A tryptophan, with its broad indole ring, is the most distinctive residue at this site on the target, an HTH-like domain-containing protein from Actinomycetes.

The target sequence is: MSRFQFVADHLHAFEVKWLCALVEVARSSFYAWLAGADGRAAREAADQVLAERIRVVHDEDNTYGAPRITAELNDGVPDGERVNHKRVARVMRSHGIAGYRRRRRENHGG

The starting design is a 65-residue helical minibinder: QSLEAEFRRRYKNPYEAEYAIPAVRGERMLREEERKGASRELLERMRRMVAVFRRKREEYRRAAQ

A model of the two together, with the target as the first chain:
Amino acid sequence: MSRFQFVADHLHAFEVKWLCALVEVARSSFYAWLAGADGRAAREAADQVLAERIRVVHDEDNTYGAPRITAELNDGVPDGERVNHKRVARVMRSHGIAGYRRRRRENHGG
Amino acid sequence: QSLEAEFRRRYKNPYEAEYAIPAVRGERMLREEERKGASRELLERMRRMVAVFRRKREEYRRAAQ
Repeated sequence: MSRFQFVADHLHAFEVKWLCALVEVARSSFYAWLAGADGRAAREAADQVLAERIRVVHDEDNTYGAPRITAELNDGVPDGERVNHKRVARVMRSHGIAGYRRRRRENHGG
Repeated sequence: QSLEAEFRRRYKNPYEAEYAIPAVRGERMLREEERKGASRELLERMRRMVAVFRRKREEYRRAAQ
């Protein structure tokens, strides 16, 4: 467990000053790490939800690339809830979802 | 040689060692504040912190058995 993670895990109960001293980190370094970590955690949670939605569409036809999957995800969706295809492509890469297969239709009958 | 390296050599369970270090350093910080004449309230809060880390260390020691 990293020193920053130790501080974050106990910050609800104890002073940041004490926790940082115990693990020998600067408070400013911890706050910088925390700001990045909060954004990463929120993004990771949102990406996980999107990945599940992408998998549902991809399971029906695994030859779809990110633009086609995006169109399917956005079908009938209000403007404020639509996703762009660049985000879909990134989430597909980071979650190991191959949106285009040279193997074509070896797969799932769909 | 650092306290972390000494504890890692002594303890096989990395989670036990992870809490042993803050417990030992917390006790040292508590003694320092006592020497400075810190308020009873500050000292009591620090004692609670040290007690939490000592308890977590013990919990992980038992879990490794």

All structures and outcomes here are computed, so they are plausible estimates and not measurements. Each design is made from the running best and compared with it.

Problem: What do E18M/P22A do to the starting binder?

Solution: Predicted binding is greatly improved, and this becomes the running best. The start has no reliable placement on the target. Now Met18, in binder helix 2, lies against target Met1, Arg3 and Phe6, and nearby Ala22 also meets Phe6. Methionine probably suits this largely nonpolar patch better than glutamate, and removing proline may steady the helix, but the effects cannot be separated.

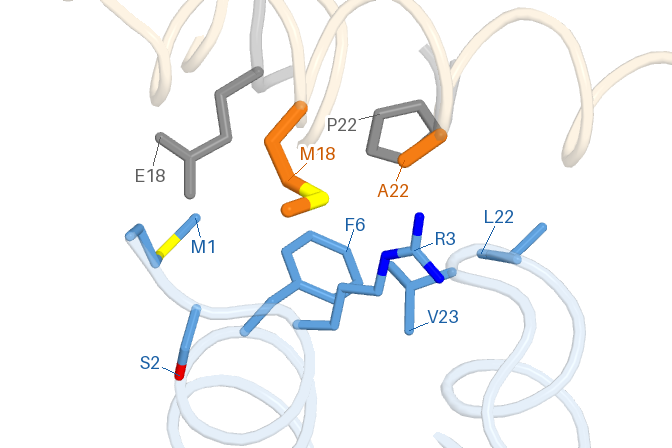
E18M/P22A near target Met1, Arg3 and Phe6, with old side chains gray, new ones orange and target residues blue. The close-ups each come from a single predicted structure, whose polar contacts are dashed; the description keeps to bonds found in a majority of the models.

Problem: How does the binder respond to A5E/E44A?

Solution: The pair is predicted to be neutral and is not kept. Binder positions 5 and 44, in helices 1 and 3, make no lasting contact with the target before or after.

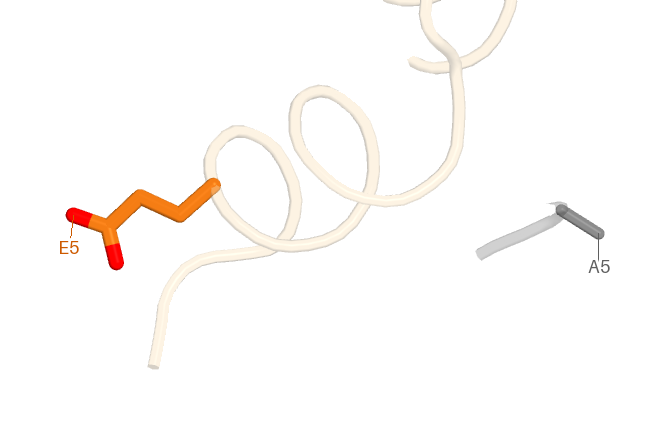
A5E, with no target residue close enough to draw.

Problem: What follows from Y15M/M18W/A22F, all in helix 2?

Solution: The modelled interaction gets much weaker. Binder Met15 still meets target Met1, but Trp18 only grazes it and gives up Arg3 and Phe6. Binder Phe22 reaches beyond target Phe6 to Leu22 and Val23, yet the binder's Tyr19 loses its packing with target Met1, and its Phe53 with His10. The bulky new rings may wedge the surfaces apart.

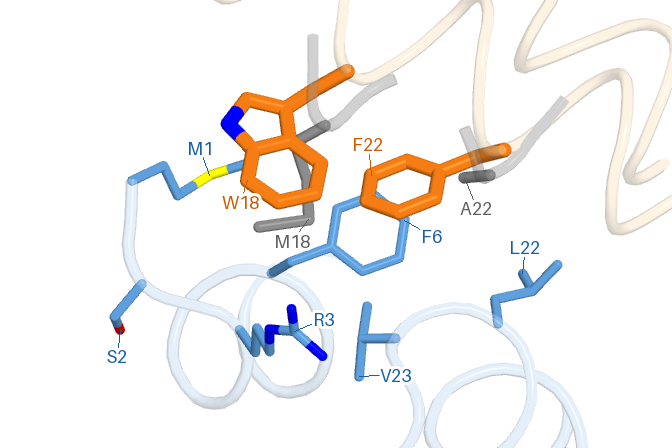
M18W/A22F beside target Met1, Arg3, Phe6, Leu22 and Val23.

Problem: How does Y15K/Y19R/R25K fare?

Solution: It is a far poorer predicted binder, with no dependable placement. In the running best, both binder tyrosines rest on target Met1, and Tyr19 also contacts Phe6 and hydrogen-bonds to His10. Binder Arg25 forms a hydrogen bond to the backbone of target Leu22 and a salt bridge with Glu24. Charged chains are probably poor substitutes for the rings, and lysine lacks arginine's broad hydrogen-bonding head.

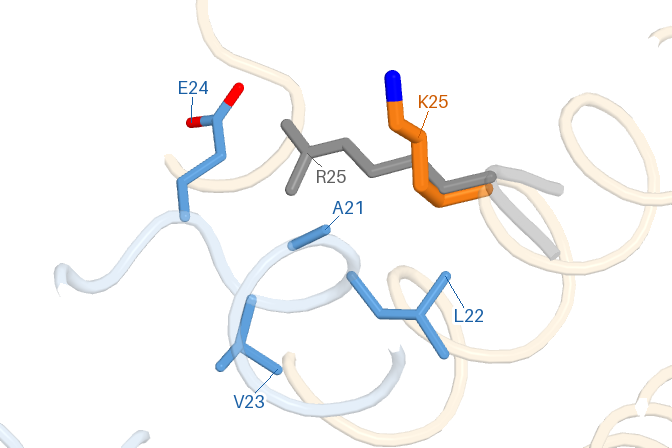
R25K laid onto the earlier pose, near target Leu22 and Glu24.

Problem: What is the effect of I21R/F53L?

Solution: Predicted binding is sharply reduced, and the binder has no clear docking position. Its Ile21 only brushes target Leu22, whereas Phe53, in helix 3, nestles among target Phe6, His10, Phe14, Leu19 and Leu22. Leucine may underfill that hollow, though a new charge at binder position 21 could also hurt.

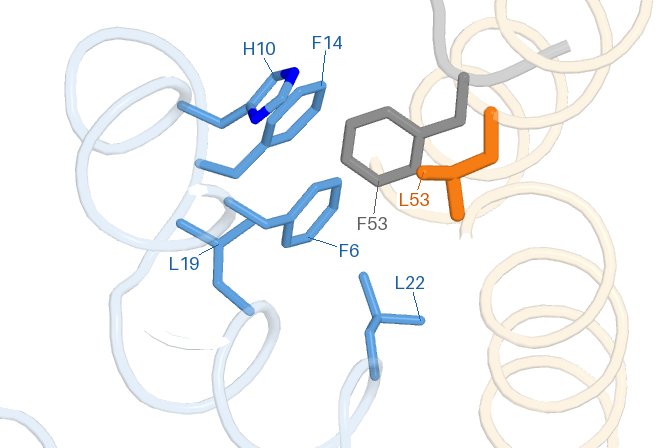
F53L among target Phe6, His10, Phe14, Leu19 and Leu22.

Problem: What happens when arginines become tryptophans in R25W/R45W?

Solution: This is predicted to be strongly deleterious, leaving no trustworthy arrangement of the complex. Binder Arg25 pairs with target Glu24, while Arg45, in helix 3, pairs with Glu15 and leans on target Trp18. Tryptophan can form neither salt bridge, and its rigid bulk may fit badly.

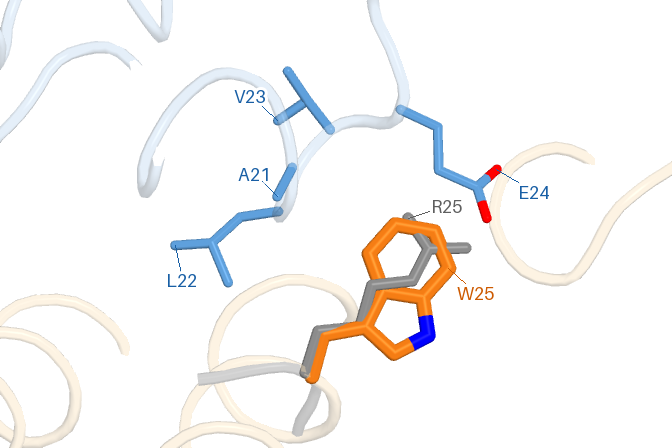
R25W laid onto the earlier pose, beside target Ala21 through Glu24.

Problem: Where does A5E/V24I/L42T lead?

Solution: It gives a better predicted binder, and all three mutations are carried forward. Binder positions 5 and 24 stay out of steady contact, and Thr42, in helix 3, touches target Trp18 as leucine does. The contacts do not explain the gain.

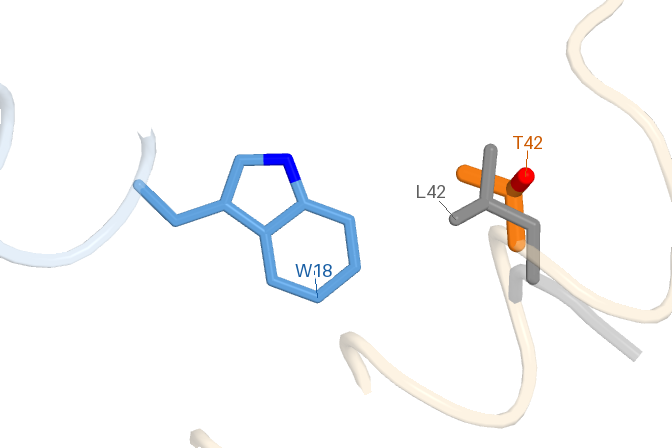
L42T next to target Trp18.

Problem: How does E4D/V52M compare with the running best?

Solution: The modelled interaction gets weaker. In binder helix 1, the shorter Asp4 loses the salt bridge to target Arg3 but stays near the like charge of Glu24. In helix 3, Met52 keeps target Phe14 and adds His10, while neighbouring Phe53 loses Phe14 and Leu19. Either the missing ion pair or crowding by methionine could be responsible.

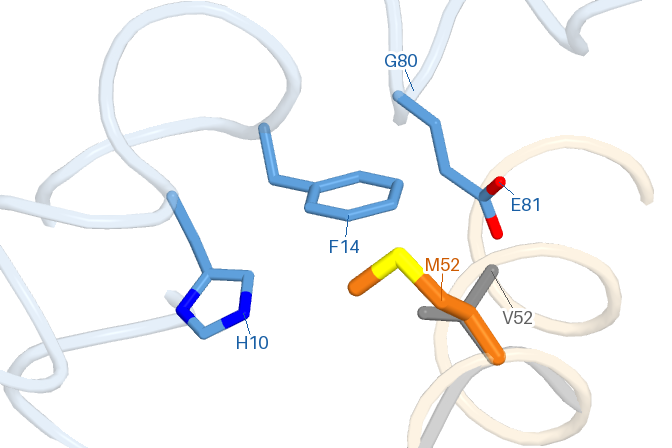
V52M near target His10, Phe14 and Glu81.

Problem: What comes of R25K/M49L?

Solution: Predicted binding is greatly reduced, and no convincing placement remains. Binder Met49, in helix 3, fits among target Phe14, Trp18 and Leu22, where branched leucine may adapt less well than flexible methionine. Lysine may also miss the hydrogen bond from binder Arg25 to the target backbone, so neither mutation can be blamed alone.

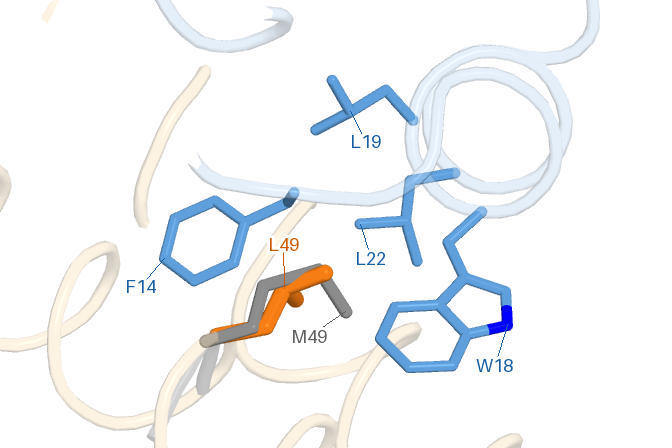
M49L laid onto the earlier pose, among target Phe14, Trp18, Leu19 and Leu22.

Problem: What does E4Q/R25W/R45W do?

Solution: It makes a much poorer predicted binder whose position on the target is uncertain. Glutamine at binder position 4 removes a negative charge near target Glu24, but also the charge that pairs with Arg3. The tryptophans again forfeit the salt bridges to target Glu24 and Glu15, and are the likelier cause, since they also fare badly without E4Q.

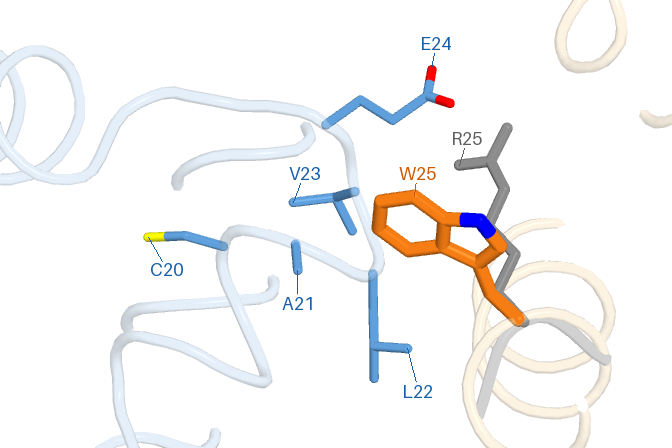
R25W laid onto the earlier pose, alongside target Cys20 through Glu24.

Problem: How does Q1R/R25K/M29I turn out?

Solution: It is predicted to be highly deleterious. Binder Lys25 keeps the salt bridge with target Glu24 but loses the hydrogen bond to the Leu22 backbone, suggesting that charge alone is not enough. Further along helix 2, Ile29 retains target Leu22 but trades Trp18 for the much smaller Ala21. Target Arg3 loses both its faint contact with the binder's first residue and its packing with binder Met18.

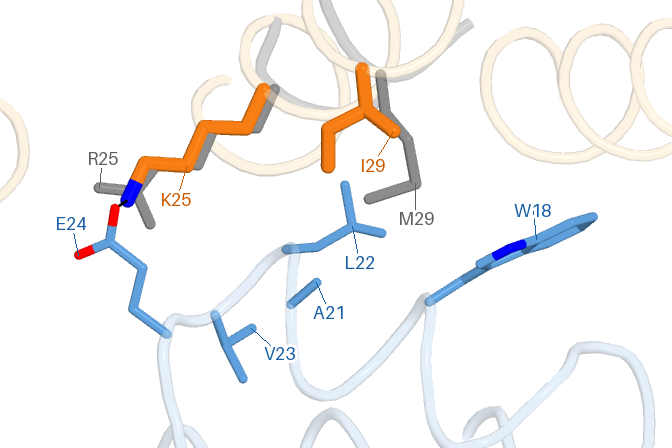
R25K/M29I near target Trp18, Ala21, Leu22 and Glu24.

Problem: What results from Y15N/A22V in helix 2?

Solution: The modelled interaction gets stronger, making this the running best. Binder Asn15 stays against target Met1 and adds a hydrogen bond to its backbone. Binder Val22 keeps target Phe6 and extends to Leu22, plausibly filling space that alanine leaves empty. Either mutation may supply the gain, which comes even though binder Phe53 slips away from target Phe14 and Leu19.

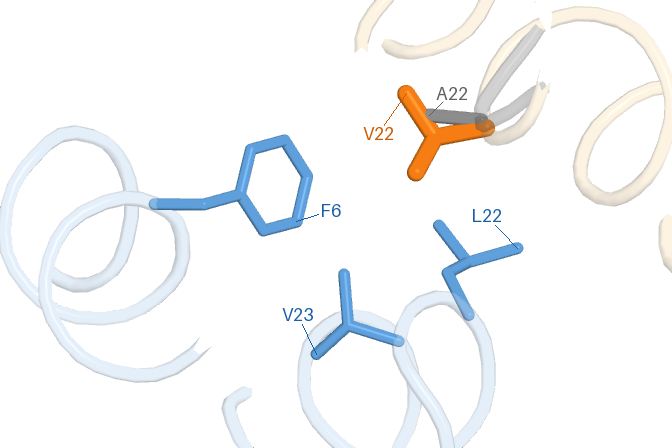
A22V beside target Phe6, Leu22 and Val23.

Problem: What is the outcome of M18I/F53S?

Solution: Predicted binding is much reduced. Binder Ile18 still meets target Met1 and exchanges Arg3 for Phe6. The small, polar Ser53, however, loses the hold that phenylalanine has on target Phe6, His10 and Leu22. That vacated space is probably the larger cost.

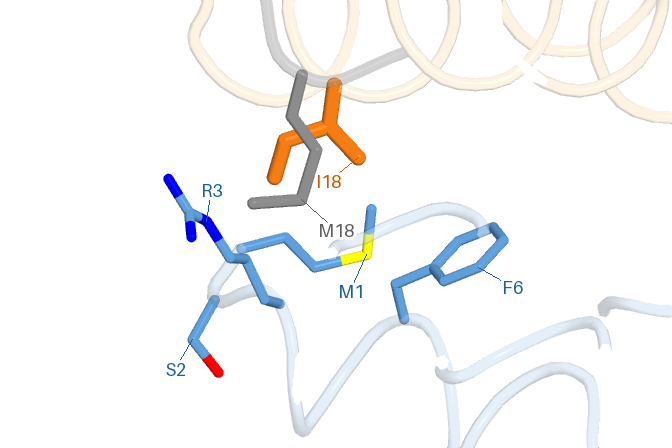
M18I near target Met1, Arg3 and Phe6.

Problem: How do V52T/R55A in helix 3 affect the complex?

Solution: Predicted binding is essentially unchanged, and the running best stands. Binder Thr52 keeps target Phe14 but not Glu81, and Ala55 gives up both target Pro78 and the salt bridge with Glu81. Binder Phe53 meanwhile regains Phe14. The lost loop contacts seem either to matter little or to be offset.

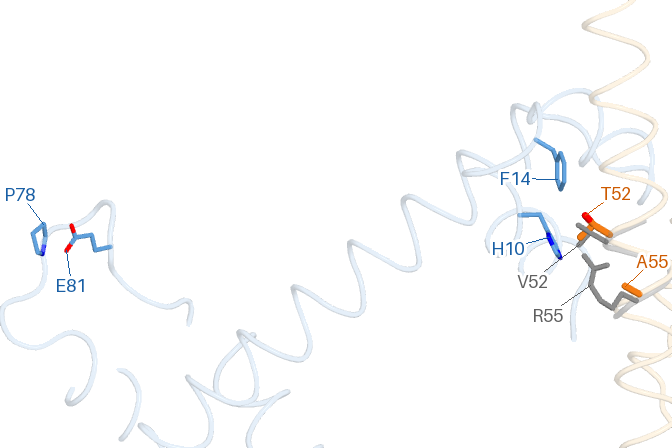
V52T/R55A with target His10, Phe14, Pro78 and Glu81.

Problem: What about N15Q/R45S/F53Q?

Solution: This is a far poorer predicted binder. Its Gln15 loses the backbone hydrogen bond and only skims target Met1. Its Ser45 leaves target Glu15 and Trp18, hardly reaching Phe14, and its Gln53 retains only Phe6. Binder Thr42 also leaves Trp18, while Glu33 meets that ring and Met29 gains target Ala21. A polar amide in the greasy hollow around binder position 53 is a likely contributor.

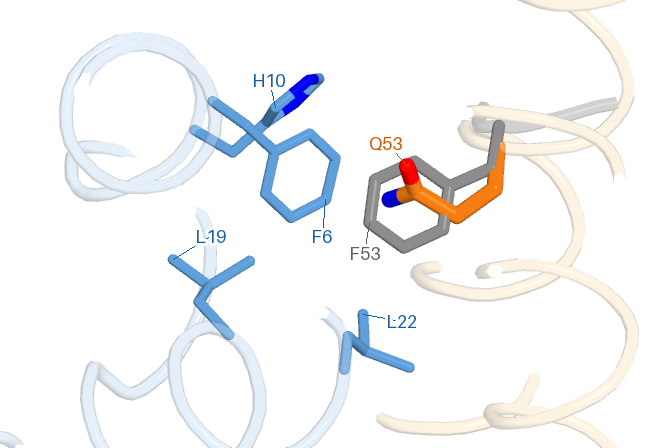
F53Q among target Phe6, His10, Leu19 and Leu22.

Problem: What changes with Y19F/F53M/K56N?

Solution: The modelled interaction gets far weaker, although most packing survives. Binder Phe19 still lies against target Met1, Phe6 and His10, but has no hydroxyl to hydrogen-bond with His10. Binder Met53 keeps the partners of phenylalanine without its flat ring, and nearby Asn56 grazes His10. Elsewhere, binder Asn15 loses its packing with target Met1, and Met29 gains Ala21. The missing hydroxyl, the missing ring or both may explain the drop.

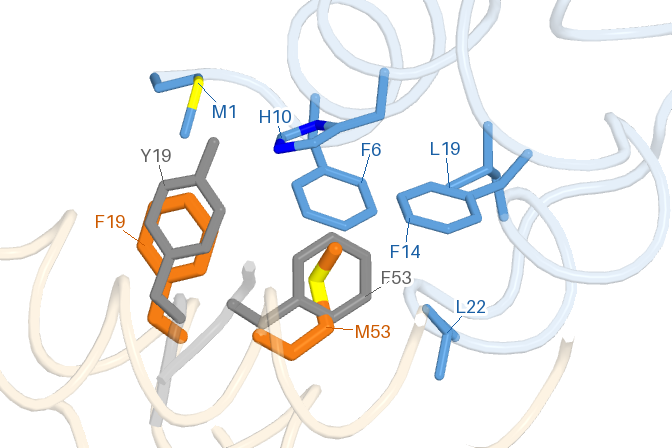
Y19F/F53M near target Met1, Phe6, His10 and Leu22.

Problem: How does the binder fare with R45N/E59K in helix 3?

Solution: These mutations are predicted to be neutral and are not adopted. Binder Asn45 loses the salt bridge with target Glu15 but stays against Trp18, and position 59 makes no steady contact either way. Binder Asn15 again loses its packing with target Met1. The Glu15 bridge appears dispensable, so its loss alone probably does not explain the results with R45W or R45S.

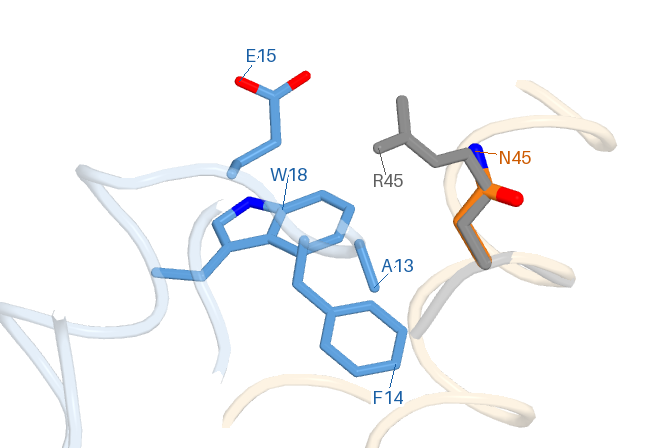
R45N beside target Phe14, Glu15 and Trp18.

The best design overall carries A5E/Y15N/E18M/P22V/V24I/L42T. It is a far better predicted binder than the start, with a confidently modelled interface.

Its sequence is: QSLEEEFRRRYKNPNEAMYAIVAIRGERMLREEERKGASRETLERMRRMVAVFRRKREEYRRAAQ

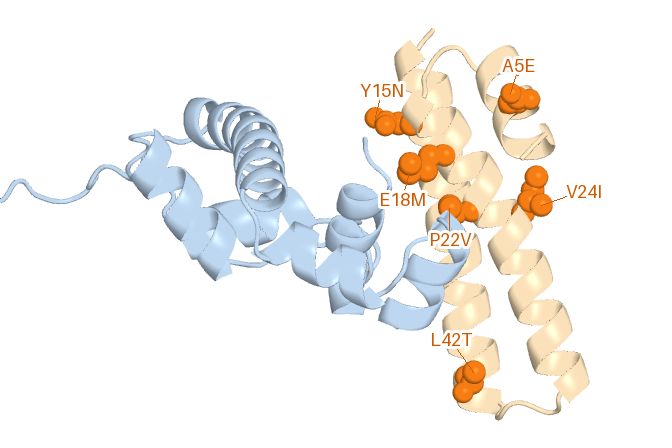
The whole final complex, with the target pale blue, the binder pale orange and side chains that differ from the start as orange spheres.

The predictions favor a binder that covers the target's nonpolar surface with closely fitting side chains from helices 2 and 3. Since mutations come in groups, individual roles remain inferences. On the binder, they favor flexible Met18 against target Met1 and Arg3, a small hydrophobic residue at position 22 against Phe6, and aromatic Phe53 among Phe6, His10 and Leu22. Binder Met29, Met46 and Met49, with Thr42, cover target Trp18.

The favored polar contacts are hydrogen bonds from binder Asn15 to the target Met1 backbone, from binder Tyr19 to target His10, and from binder Arg25 to the target Leu22 backbone, alongside that arginine's salt bridge with Glu24. Salt bridges to target Glu15 and Glu81 look optional. The predictions argue against large rings at binder positions 18 and 22, against replacing Tyr19, Arg25, Met49 or Phe53 even with similar residues, and against the starting combination of Glu18 and Pro22 in helix 2.